The target is a 2Fe-2S ferredoxin-type domain-containing protein from Hyphomicrobiales: MSSKAVVTPRAPDGASFEIYLAWSDCTLNVEANQTALQVLLEAGVAISPGCFTGGCGECATAYVEGDMIHKDSCLNAADRQRLFCPCVSRARTSIVIAE

The starting design is an 82-residue minibinder: QKMSAEDVYLQLKEALRKAESPKIRPFIEAFIRAAKASLEEFRERAEDLLENPDEYQREQMPGDEDFPKFIRFLRILYRRVQ

A model of the two together, with the target as the first chain:
């Protein structure tokens, strides 16, 4: 007799989301297989890439708006209200950046 | 959730860095000074400008390409401090 499958599938982690660059009036799409850092760097946003693991804070980037899923290990709670680490963090909504 | 005055100040510094027009720089700097003084001063200055930004641009910055970009950005900040 085969065992029963696990019942509760989740939606894929890392669903796509959009980044609105408010100054440029440009919308970028972060696909499920991309990081926000990759997309922002390809768009010409000046970000220091850092360690790529969310632990060093070098990539911390200001955002104005968005429901952020913070995956870093370096920002405190106050900083997470205005900064995110695009190398590891994602969003449930579009996010707005001053670029 | 509501942005603090420090949050607004930091975002306005980013707008100043992005601005290419020399005419808009002292204009953005006035908003930066308002935010450093208080969130209320920033909000009041933004509200006054946002009542009729096209008229303001026509009179004070005709043809400035950065002014409409700043207005778009300012509306977002204004909403976040309500």

The binder meets the site with two helices. From helix 1, A15, K18 and A19 lie against the target's loop residue W23, and Q11 against its V64. Binder D7 pairs with target R82, while R17 and K18 pair with target E99, which also sits near the binder's like-charged E14.

From helix 4, D66, K69 and F70 flank the same tryptophan, and F73 and I76 rest on target A98 and V96. Binder R72 hydrogen-bonds to the target backbone at A22 and W23, R80 does so at V64, and R79 pairs with target E65. Every structure and outcome here comes from computation rather than experiment.

We begin with the binder carrying F70->H + R72->L + R80->H, which is predicted to underperform the starting design, our incumbent. The variant cannot be placed reliably on the target. Leucine cannot supply R72's side-chain hydrogen bonds and histidine lacks R80's reach, though losing F70 beside target W23 may matter too.

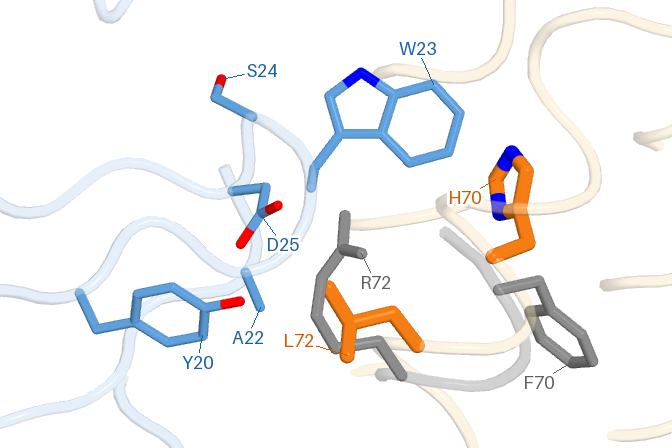
R72->L and F70->H, with old side chains gray, new ones orange, and target Y20, A22, W23, S24 and D25 blue. Throughout, dashed lines are the polar contacts of just the one model drawn; the discussion ignores those that don't recur across predictions.

The predicted effect of D7->G + A19->E on binding is negative. No dependable pose emerges, but glycine cannot form a salt bridge with target R82, and glutamate puts a charge where a small methyl group met target W23.

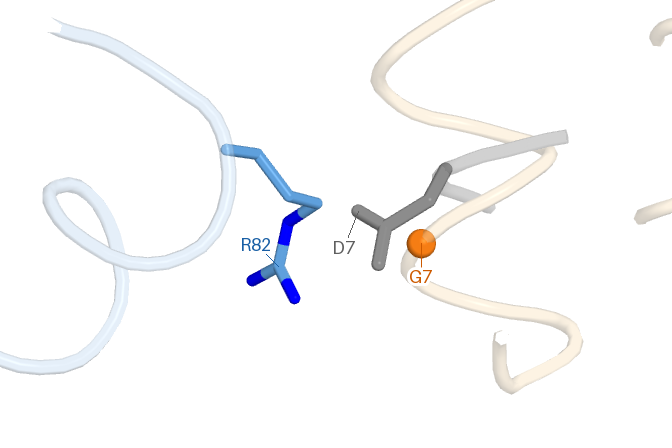
D7->G beside target R82.

With Q1->S + F70->G + L77->M, we get what is expected to be a looser binder than the incumbent. Its placement is uncertain. Binder Q1 and L77 only graze the target, so I suspect glycine, which removes a ring from beside target W23 and tends to weaken helices.

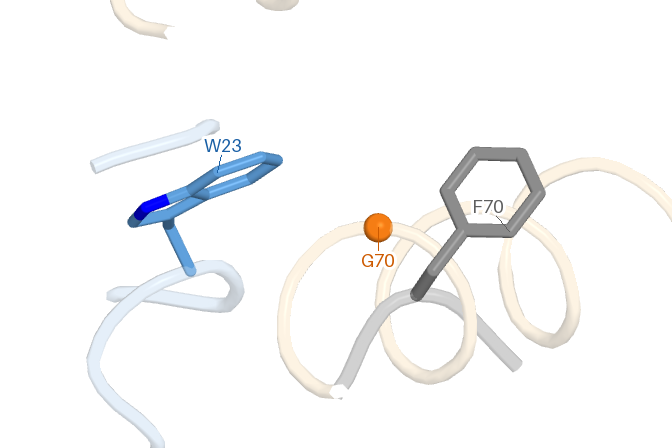
F70->G beside target W23.

The variant carrying R17->I + R80->Y falls short of the incumbent in modelled binding. Its docking is unresolved. Isoleucine cannot pair with target E99, and tyrosine may poorly replace an arginine that reaches the target's V64 backbone alongside acidic E65.

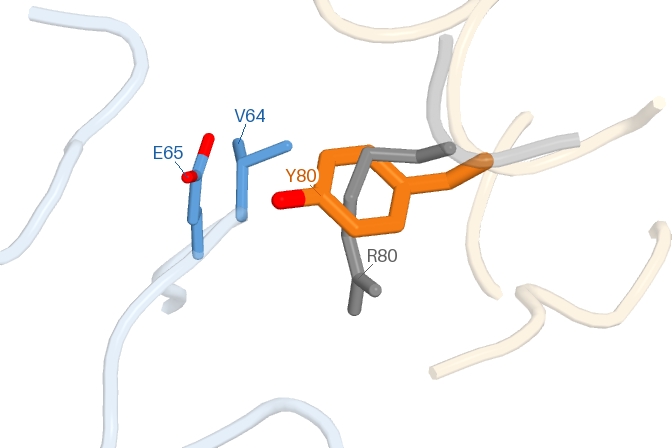
R80->Y with target V64 and E65.

For A15->Y + K69->W + F73->A, the computed effect on binding is negative. Two large rings might crowd target W23, while alanine gives up the bulk that covered target A98. Without a trustworthy pose, both ideas remain conjecture.

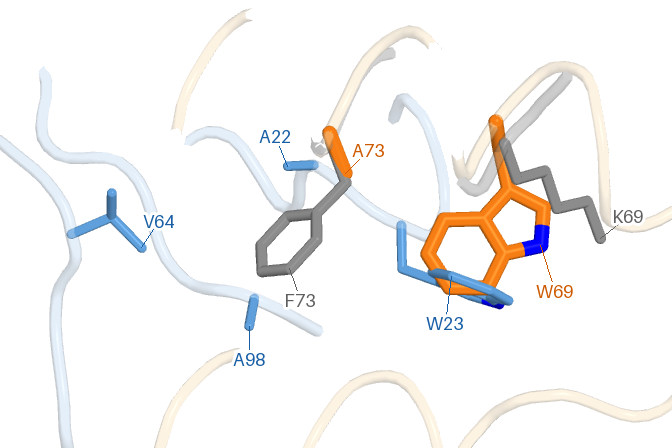
K69->W and F73->A, laid onto the earlier design's pose, with target A22, W23, V64 and A98.

Next comes R72->N + I76->F + R79->F, and the result is a weaker predicted binder. No clear arrangement is found. Asparagine is probably too short for R72's backbone bonds, F79 cannot form a salt bridge with target E65, and F76 may fit differently against the target's strand residue V96.

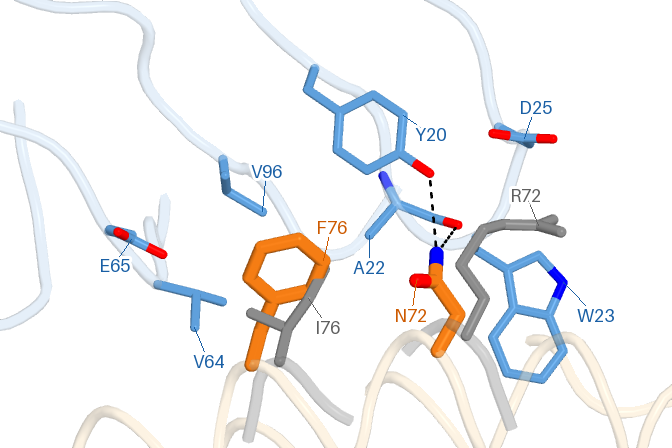
I76->F and R72->N with target residues including A22, W23, E65 and V96.

Carrying D66->S + I76->R, the binder is expected to underperform the incumbent. Its contacts cannot be read with confidence. Serine offers target W23 a smaller neighbour, and arginine brings charge to what was a hydrophobic contact with target V96; either could be costly.

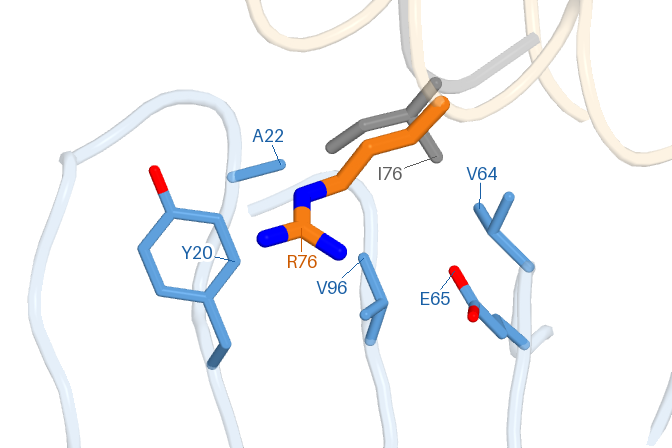
I76->R with target Y20, A22, V64, E65 and V96.

The modelled effect of E6->L + E14->D, both on helix 1, is negative. Binder E6 has no persistent partner, and aspartate retains the negative charge that E14 held near target E99. The variant has no reliable pose, and the old contacts do not explain why.

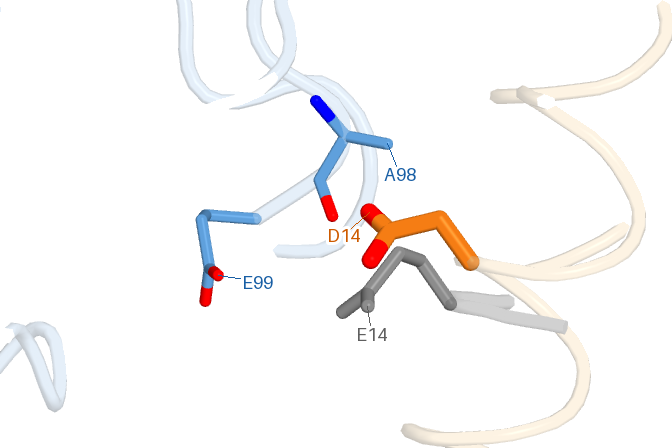
E14->D with target A98 and E99.

Turning to Q60->N, we have a binder predicted to be about as tight as the incumbent. Neither amide makes lasting contact with the target from this position on helix 3, so the neutral result is unsurprising. The starting design stays.

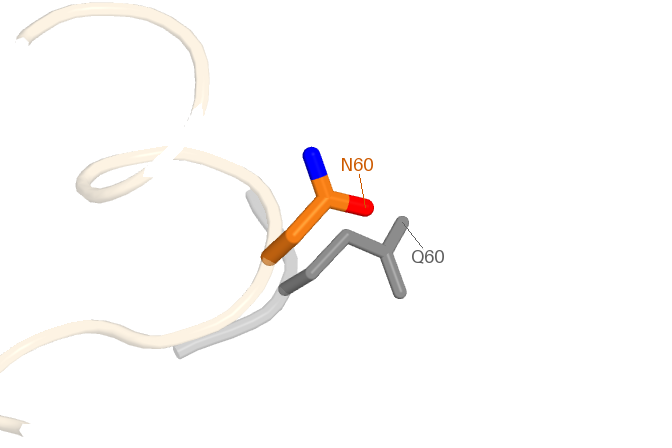
Q60->N, with no target residue near enough to draw.

The binder carrying K2->P + L10->F outperforms the incumbent by a wide margin in predicted binding. Loop position 2 has no steady partner before or after. On helix 1, however, L10 merely brushes target R82, whereas F10 settles against target A62, R82 and L83. The broad ring probably fills space that leucine leaves open, although a contribution from proline cannot be excluded. Both changes pass into the new incumbent.

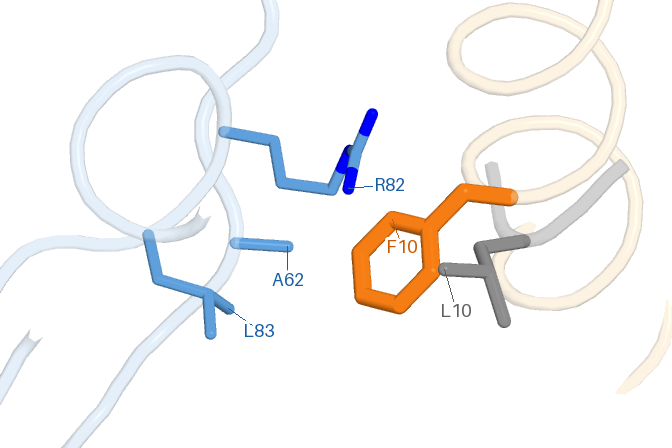
L10->F with target A62, R82 and L83.

The effect of Q1->T + D7->Q on computed binding is negative. Binder position 1 loses a glancing contact with target Q81. Neutral Q7 only skims target R82 where D7 formed a salt bridge, and the incumbent's bridge from E6 to that arginine disappears too. Lost charge pairing seems the likelier cause, and neither change is kept.

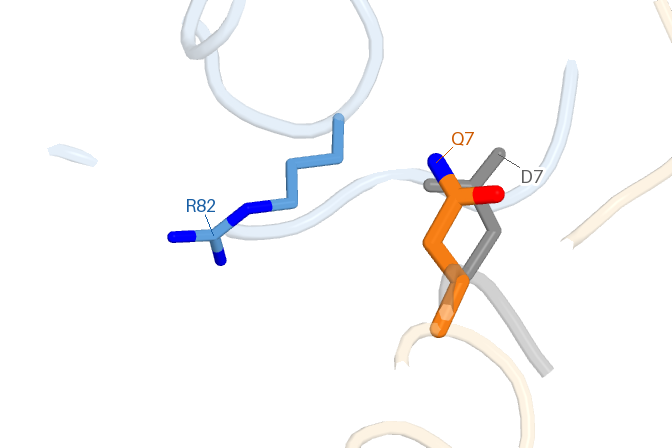
D7->Q beside target R82.

Now take R72->Q alone, which yields a far looser predicted binder than the incumbent. Arginine hydrogen-bonds to the target backbone at A22 and W23 and lies against target D25; glutamine exchanges all of that for a hydrogen bond to target Y20. This isolates R72's importance. Its long, positive side chain apparently suits backbone carbonyls near an aspartate much better than a shorter, neutral amide does.

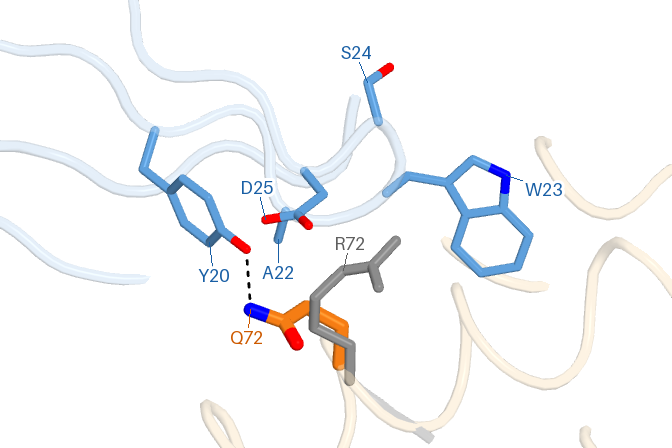
R72->Q with target Y20, A22, W23, S24 and D25.

With A15->V, the binder is predicted to outperform the incumbent, and it takes over. Both side chains lie against target W23, but valine offers more nonpolar surface, plausibly making a snugger fit. The close approach of binder E14 to the like-charged target E99 also disappears, which may help.

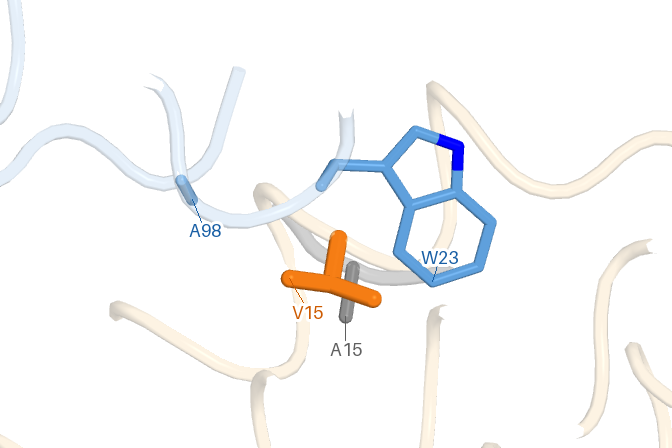
A15->V with target W23 and A98.

The expected effect of E14->A + L77->F on binding is negative, so the incumbent stands. Binder E14 rests on target A62, whereas A14 just brushes target A98. On helix 4, F77 engages target V64 more fully than leucine does, but binder F73 trades V64 for target A22 and W23, and binder F70 loses W23. The added ring may displace useful packing, or the shortening at position 14 may be responsible.

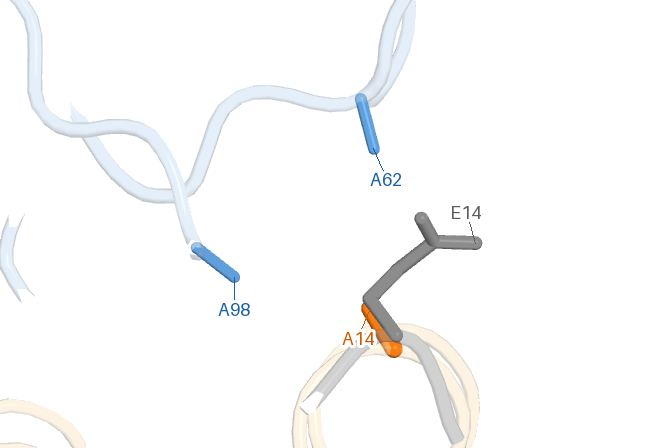
E14->A with target A62 and A98.

Consider K18->M + R72->L + R80->K, which gives a much weaker modelled binder than the incumbent. M18 keeps contact with target W23 and E99 and adds A98, but forfeits the salt bridge. L72 has no stable partner, and K80 stays against target E65 without the hydrogen bond to the V64 backbone. Binder E6 also leaves target R82. Given the glutamine result, losing R72 could explain much of this, though the other losses may contribute.

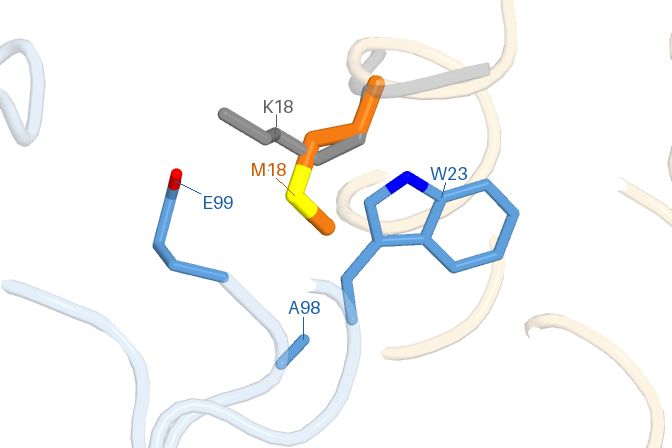
K18->M with target W23, A98 and E99.

The variant carrying Q11->Y + I24->T + P53->A outperforms the incumbent in predicted binding, and all three changes are kept. Y11 preserves glutamine's hydrogen bond to the target's Y63 backbone and its contact with V64, while adding packing against target Y63 and R82. Binder F73 gains target A22, although F10 loses target L83 and R80 no longer rests on target E65. Positions 24 and 53, on binder helices 2 and 3, have no steady target contact in either form. Tyrosine is therefore the likeliest contributor, but it is not tested alone.

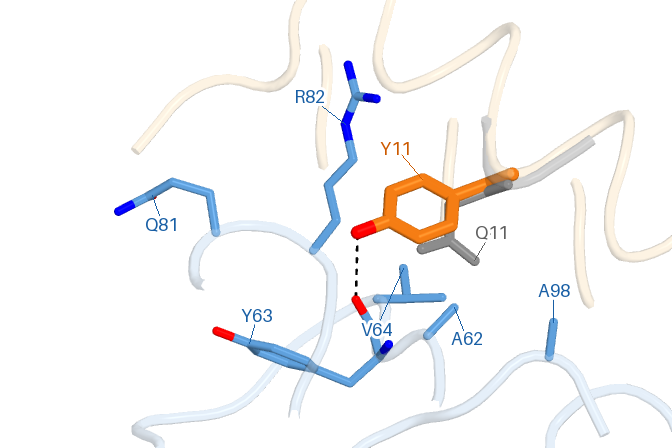
Q11->Y with target residues including Y63, V64 and R82.

The best design overall combines K2->P + L10->F + Q11->Y + A15->V + I24->T + P53->A. It has a confidently modelled interface and is predicted to bind far better than the start.

Its sequence is: QPMSAEDVYFYLKEVLRKAESPKTRPFIEAFIRAAKASLEEFRERAEDLLENADEYQREQMPGDEDFPKFIRFLRILYRRVQ

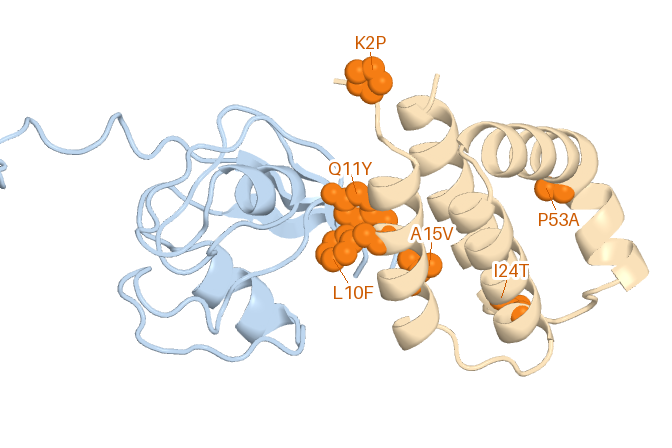
The final complex, with the target pale blue, the binder pale orange, and side chains that differ from the start as orange spheres.

Against this target, the predictions favor fuller packing from helix 1 with the polar anchors left intact. That means an aromatic ring at binder position 10 against target A62 and R82, a ring that can also hydrogen-bond at 11 beside target Y63 and V64, and a compact hydrophobe at 15 against target W23. Of these, only valine's benefit is isolated.

The clearest anchor is binder R72, whose length and hydrogen-bond donors appear to suit the target backbone at A22 and W23. On the weaker evidence of combined changes, the predictions also favor keeping binder R80 on the target's V64 backbone, F73 on its nonpolar A22, V64 and A98, and complementary charges throughout: binder D7 with target R82, K18 with target E99, and R79 with target E65. They disfavor shortening or neutralizing those anchors, putting glycine into the contact helices, and adding several bulky rings around target W23 at once.